The target is a bacterial thioredoxin-like fold domain-containing protein.

Target sequence: MFRFYLLLLVLVSNFATSQDLALPLAKNLLEDAQLVRKNETPILIMFSIPNCPYCQKVKQEVIAPMNELDEYKNKVIIRHVNAGTLKDMKDFYNNDTNHGRFAFQNGINFYPTIFLMDNYGANLGKIIGVPSMDYYWTELDKVIDKSITKLKRQLKAEL

Starting binder sequence: DIEDEIRDFFYDVVEEVFGDEDEDDFQEERQTYFSDDGDDAATQFFYSYAGDIDGESVYAILNAFVFSDGKYNATAYVFSDDDDLQVFELEN

This is the structural model for those sequences.
Amino acid sequence: MFRFYLLLLVLVSNFATSQDLALPLAKNLLEDAQLVRKNETPILIMFSIPNCPYCQKVKQEVIAPMNELDEYKNKVIIRHVNAGTLKDMKDFYNNDTNHGRFAFQNGINFYPTIFLMDNYGANLGKIIGVPSMDYYWTELDKVIDKSITKLKRQLKAEL
Amino acid sequence: DIEDEIRDFFYDVVEEVFGDEDEDDFQEERQTYFSDDGDDAATQFFYSYAGDIDGESVYAILNAFVFSDGKYNATAYVFSDDDDLQVFELEN
Repeated sequence: MFRFYLLLLVLVSNFATSQDLALPLAKNLLEDAQLVRKNETPILIMFSIPNCPYCQKVKQEVIAPMNELDEYKNKVIIRHVNAGTLKDMKDFYNNDTNHGRFAFQNGINFYPTIFLMDNYGANLGKIIGVPSMDYYWTELDKVIDKSITKLKRQLKAEL
Repeated sequence: DIEDEIRDFFYDVVEEVFGDEDEDDFQEERQTYFSDDGDDAATQFFYSYAGDIDGESVYAILNAFVFSDGKYNATAYVFSDDDDLQVFELEN
């Protein structure tokens, strides 16, 4: 009798775990900019759009796994902008906007696009589209490291 | 001609939404992707058009993928300042 209830609970639990990996949505980039300054870590924004096979592939195979690794939690702040939506957000200057408008205002023409940004929303590095799926992680890791170096130099110069 | 179909689709969306169109207000860009093993290739198209409707700023974008096997999808998004979004789709 006790073993029957345990098997039933396990089956229910497995049913609930089949969802796609989610990325933290961009909600308030001014708040995120404060973390950039405090921790000397750039903001990585993944720009995606609905009905985009390459967006789904990069999100699931690269960005979401990277966001779960302890190594990257101290190197980058990862945020997702879904450009084909009206999800509310605040930009780097605390203005109300939405994901679609933010992507358009940043000139995002191809999806997916990765921007590494400083605390002012200036570009530190980018990957536009998918130049190589096989080397995407390696290239992104290099862009992150270069962006951290640029950011630390900029923050030091402000002191 | 898939590229002509995608362009004409976007022009039809713009005409339906704005009523008239100015060719100088269109922007077009394209980029071709290749898989590392050469099995898949895709061309991505981007169009945009911006204007005003009754004093409200309205902009439209198109994102499209055309694959080497001749399959494609195209999605047009029309954004307004009133938090309104219209979506138009074309595929084969």

Every structure and binding outcome here comes from computation, not experiment.

We begin with I61D, on the binder's third strand, where I61 rests against the target's F104. As a result of the substitution, predicted affinity decreases, so the starting sequence remains the working design. Aspartate hardly reaches F104, and a short, charged side chain is probably a poor partner for an aromatic ring.

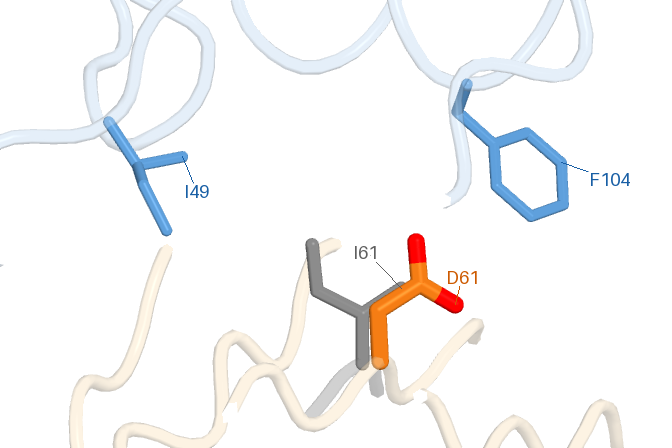
I61D near the target's I49 and F104, with the old side chain in gray, the new one in orange and target residues in blue. Each close-up shows one of several predicted models, with close polar atoms joined by dashes; the discussion ignores those that don't recur across predictions.

T32A changes a first-strand threonine with no stable target contact. For this variant, binding probably improves, and it becomes the working design. Alanine makes no stable contact either, and the binder's D36 loses a hydrogen bond to the backbone of target D134. The contacts do not explain the gain.

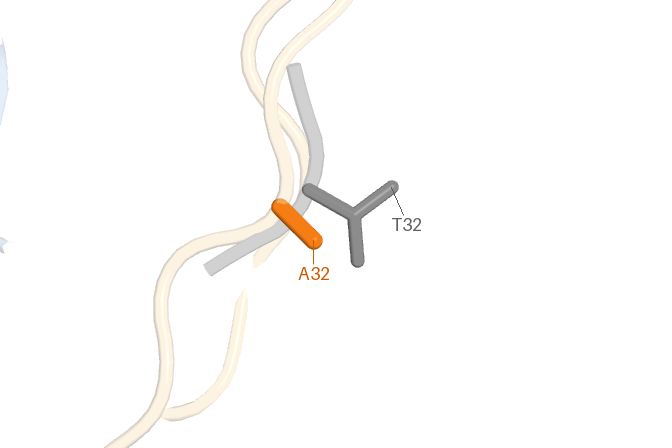
T32A, with no target residue near enough to draw.

Farther along that strand, F34I replaces a ring that grazes the target loop from V130 to M133. With F34I, the binder is predicted to bind about as tightly, and the working design stays. Isoleucine brushes only V130, suggesting that the ring's other light contacts contribute little.

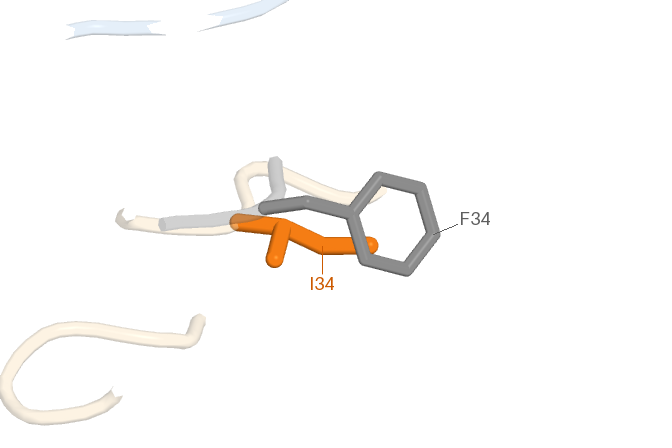
F34I, with no target residue within drawing range.

N73F, on the fourth strand, replaces an asparagine that just reaches the target's N51. Computed affinity falls sharply, and the substitution is dropped. Phenylalanine packs against target N51 and P53, but across the sheet the binder's Y33 loses its contact with G129 and its hydrogen bond to the Y111 backbone. Accommodating a bulky ring may cost more elsewhere than it earns locally.

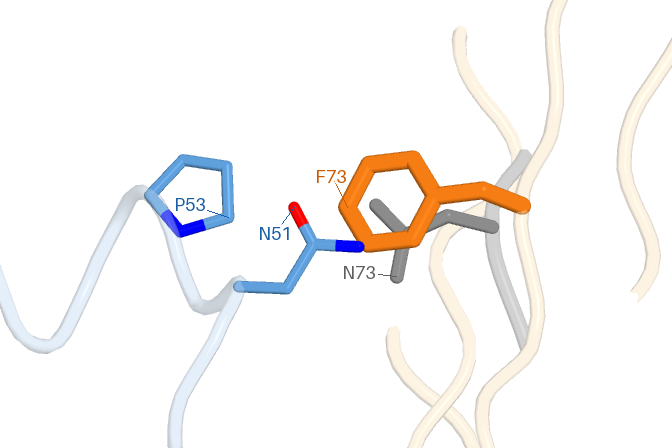
N73F beside the target's N51 and P53.

F46N alters the second strand, where F46 lies against the target's N109. For this variant, binding probably deteriorates greatly, so phenylalanine stays. The asparagine hydrogen-bonds to the backbone of N109 and touches both N109 and F110. An added hydrogen bond is no guarantee: a small amide pays to shed its water and may not replace a broad ring.

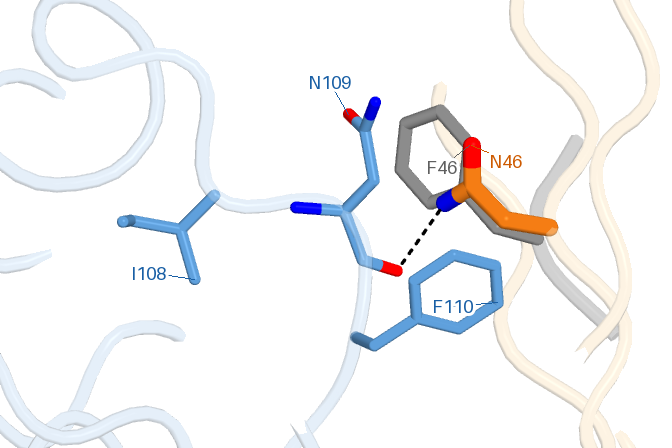
F46N with the target's I108, N109 and F110.

D84E lengthens a fifth-strand acid that skims the target's L86. The binder appears to bind just as tightly in the model, and the substitution is not kept. Glutamate preserves both the charge and the faint contact, as might be expected at a peripheral position.

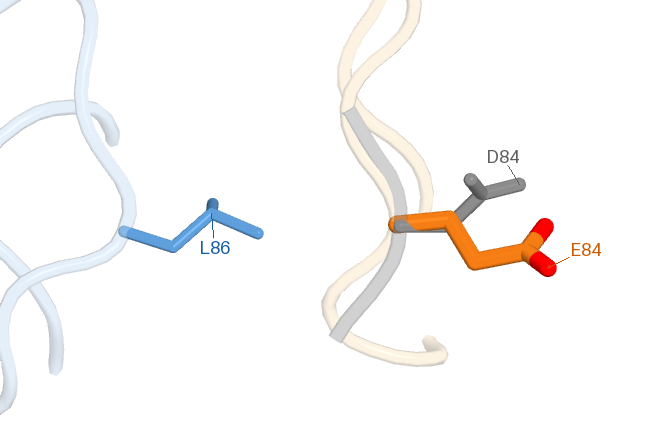
D84E next to the target's L86.

A42L enlarges a second-strand alanine that sits against the target's Y54. As a result, predicted affinity decreases, and we keep alanine. Leucine still contacts Y54, but the binder's F65 no longer does. The larger side chain may crowd a neighbor away from the tyrosine.

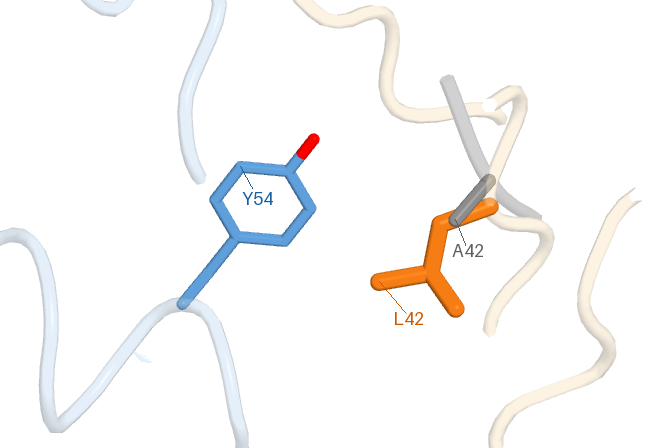
A42L beside the target's Y54.

Now consider F34A+F67M+L85I. Binder F34 grazes the target's V130 to M133, F67 on the third strand rests on P53, and L85 on the fifth rests on L86. Binding probably weakens, and none of the three is retained. Alanine only brushes P131 and methionine only brushes P53 and Y54, while isoleucine keeps the L86 contact, which the binder's F79 loses. Thinner packing is a plausible cause, but we cannot blame any single substitution.

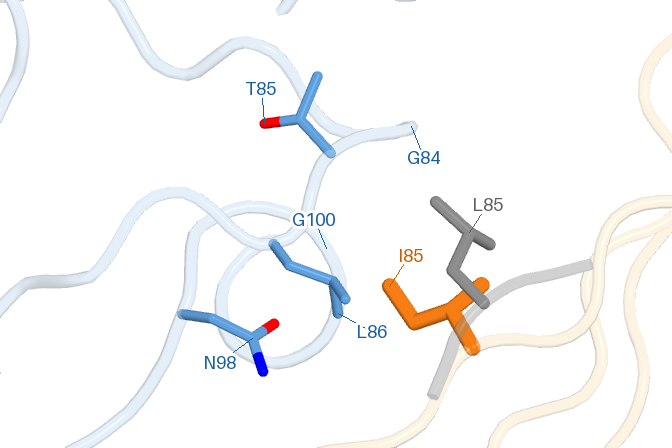
L85I among the target's G84, T85, L86, N98 and G100.

F67L changes the ring over the target's P53 by itself. With leucine, the binder is predicted to bind about equally well, leaving the working design unchanged. Contact with P53 becomes faint, and the binder's F65 slips off target Y54. Aromatic rings often pair well with proline, but this pairing seems dispensable.

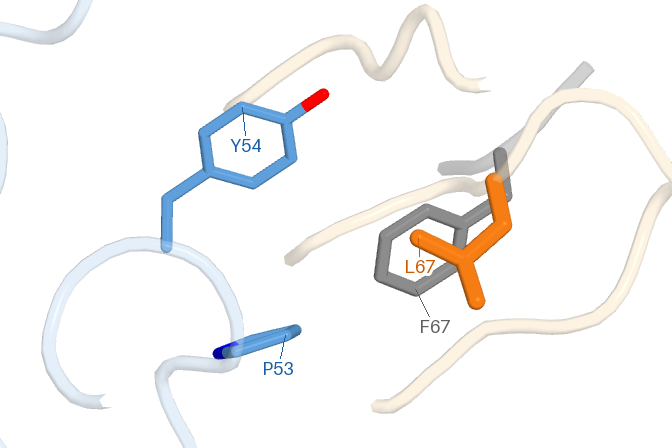
F67L near the target's P53 and Y54.

F46M returns to the phenylalanine lying against the target's N109. Modelled affinity drops steeply, and the variant is set aside. Methionine contacts target F110 and Y111 instead, while binder E29 and Y33 lose their hydrogen bonds to N109 and the Y111 backbone. Since both a polar and a flexible hydrophobic replacement fare badly, the ring's flat, rigid shape probably matters.

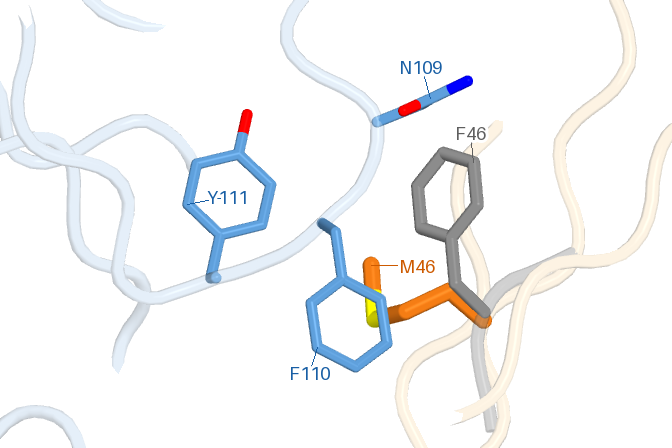
F46M with the target's N109, F110 and Y111, the old binder overlaid on the new pose.

D36N removes a first-strand negative charge that sits against the target's likewise negative D134. For this variant, binding probably persists unchanged, and aspartate stays. Asparagine hydrogen-bonds to D134 and relieves the like-charge pairing. That looks favorable, but water may already screen the repulsion.

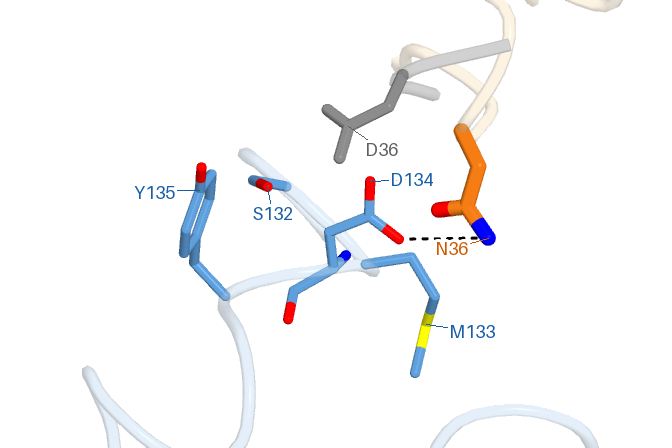
D36N beside the target's S132, M133, D134 and Y135.

R30E+Y33I+S35K changes three first-strand residues. R30 grazes the target's F110, S35 has no stable contact, and Y33 packs against Y54 and G129 while hydrogen-bonding to the Y111 backbone. The binder appears to bind just as tightly in the model, so the set is not adopted. E30 still grazes F110 and K35 brushes V130. I33 keeps Y54 and forms a backbone-to-backbone hydrogen bond with V130, while the binder's F34 settles against Y54 and V130. These gains may offset the lost tyrosine contacts.

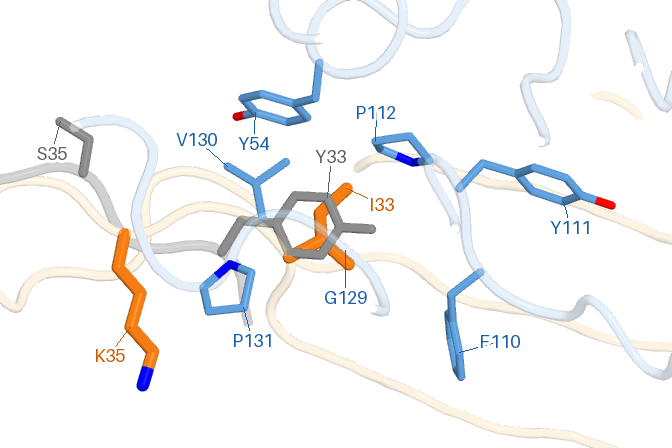
Y33I and S35K near the target's Y54, F110, Y111, G129 and V130.

Y33G strips away the side chain that reaches the target's Y54, Y111 and G129. Predicted affinity decreases, and tyrosine stays. Glycine makes no stable contact, and new hydrogen bonds elsewhere do not compensate. Unlike isoleucine, it offers no side-chain packing and tends to destabilize a strand, either of which could explain the loss.

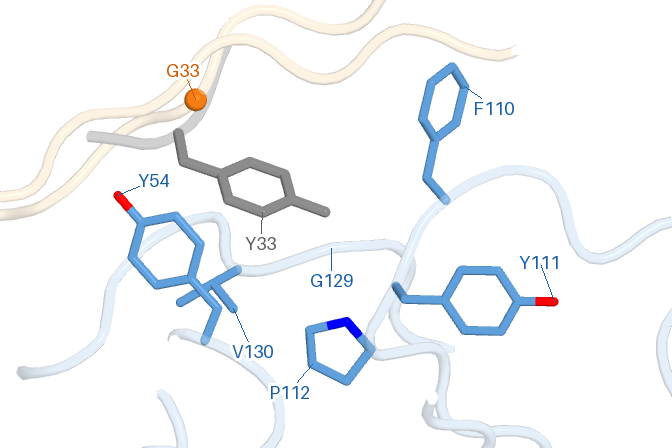
Y33G with the target's Y54, Y111, G129 and V130.

In R30E+F34I+S35K, the outgoing residues touch little: R30 grazes the target's F110, F34 grazes V130 to M133, and S35 has no stable partner. For this variant, binding probably improves, and it becomes the working design. The binder shifts on the target. E30 takes over from binder E29, hydrogen-bonding to N109 and packing against F110, which A32 now contacts too. I34 packs against Y54 and V130, K35 pairs its backbone with those of V130 and M133, and D36 gains a hydrogen bond to Y54.

F34I was neutral alone, as were R30E+S35K when accompanied by Y33I. The benefit therefore seems to depend on the combination, perhaps because it seats the strand better along the target loop.

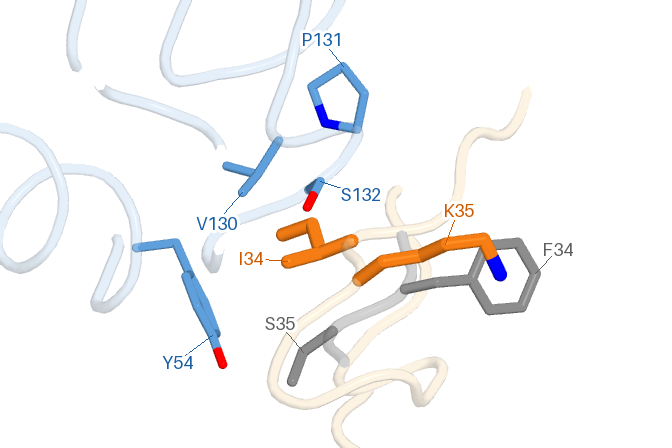
F34I and S35K by the target's Y54, V130, P131 and S132, the old binder overlaid on the new pose.

Y33I+F46A+E89V starts from this new pose, where Y33 only brushes the target's V130, F46 rests against N109 and F110, and E89 on the fifth strand has no stable contact. The binder is predicted to bind less tightly, and the set is discarded. I33 grazes V130 and P131, A46 keeps both partners, and V89 just reaches N51. Binder K35 loses its backbone bond to V130. Losing the F46 ring fits the earlier results, though its share cannot be isolated.

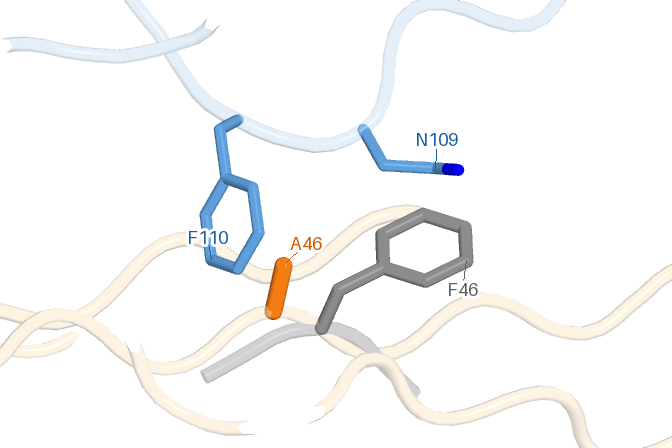
F46A beside the target's N109 and F110.

N73F comes up again, now with the asparagine packed against the target's N51. Computed affinity decreases, so asparagine remains. The ring keeps the N51 contact, but binder S80 loses its backbone hydrogen bond to target R101, and D81 loses its salt bridge to the same arginine. In both poses, bulk here seems to disturb distant contacts.

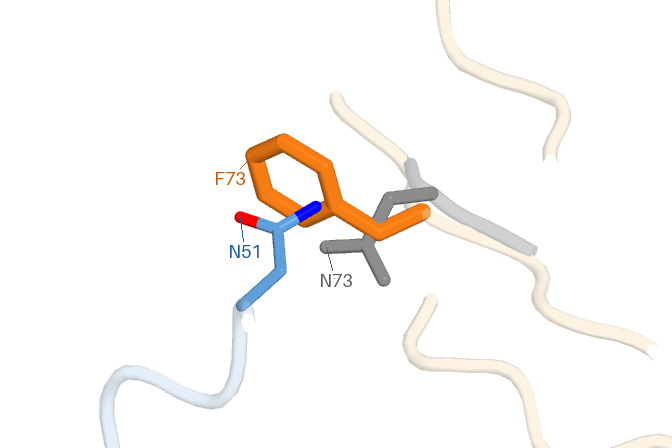
N73F next to the target's N51.

Next is K35I+D36Y+F45M. Binder K35 pairs with the backbones of target V130 and M133, and F45 on the second strand grazes F110. D36, though near D134, contacts M133, hydrogen-bonds to Y54 and forms a salt bridge with K57. Binding probably deteriorates greatly, and the working design stands. I35 packs against Y54 and V130, Y36 takes over the backbone bond to M133, and M45 still grazes F110. The K57 salt bridge disappears, as does binder E30's hold on N109 and F110. The strand seems to slip out of register, though no one substitution can be held responsible.

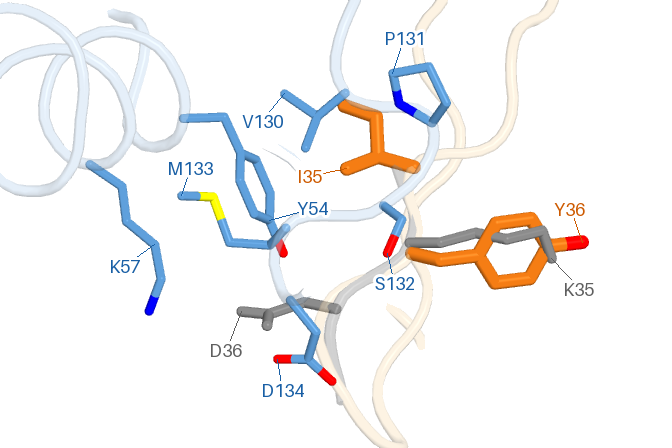
D36Y and K35I with the target's Y54, K57, V130, M133 and D134.

A42V enlarges an alanine that, in this pose, has no stable target contact. With valine, the binder is expected to bind less tightly, so alanine is kept. Valine reaches the target's Y54, but binder D37 loses its backbone hydrogen bond to D134, and F79 trades F104 for L86 and G100. As with leucine, extra bulk may unsettle the fit.

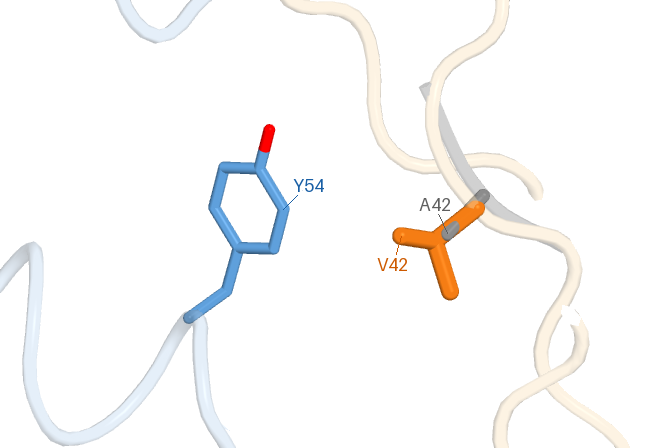
A42V beside the target's Y54.

The best design overall carries R30E+T32A+F34I+S35K. Its predicted binding is far better than that of the starting design, and its interface is modelled with confidence.

Final binder sequence: DIEDEIRDFFYDVVEEVFGDEDEDDFQEEEQAYIKDDGDDAATQFFYSYAGDIDGESVYAILNAFVFSDGKYNATAYVFSDDDDLQVFELEN

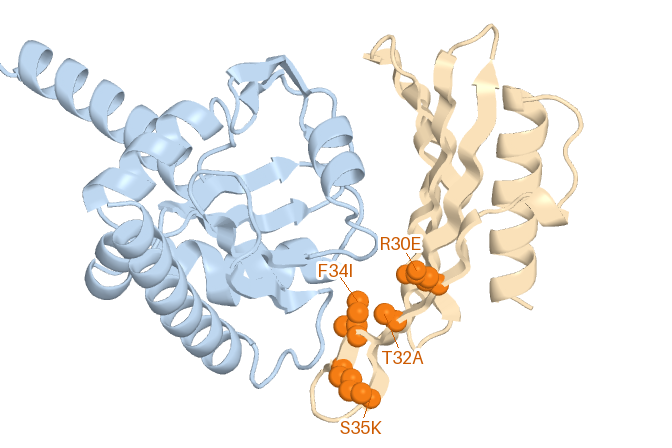
The final complex, with the target in pale blue, the binder in pale orange and side chains that differ from the start as orange spheres.

For this target, the predictions favor a sheet whose first strand pairs with the target backbone at V130 and M133, through binder position 35. Around that pairing, they favor a combination of glutamate at 30 for the target's N109 and F110, alanine at 32 against F110, isoleucine at 34 against Y54 and V130, and lysine at 35. Aspartate at 36 reaches target Y54 and K57, although its charge was not tested alone in the final pose.

The clearest single preference is for phenylalanine at binder position 46, over the target's N109 and F110. Position 61 favors a hydrophobic side chain against F104, and the binder's D81 and D83, neither of them varied, complement target R101. Positions 67 and 84 tolerated conservative changes in the earlier pose. The predictions argue against enlarging A42, placing a bulky ring at 73, burying an acid at 61 or, at least in the earlier pose, putting glycine at 33. They favor a new contact only when the rest of the sheet stays well seated.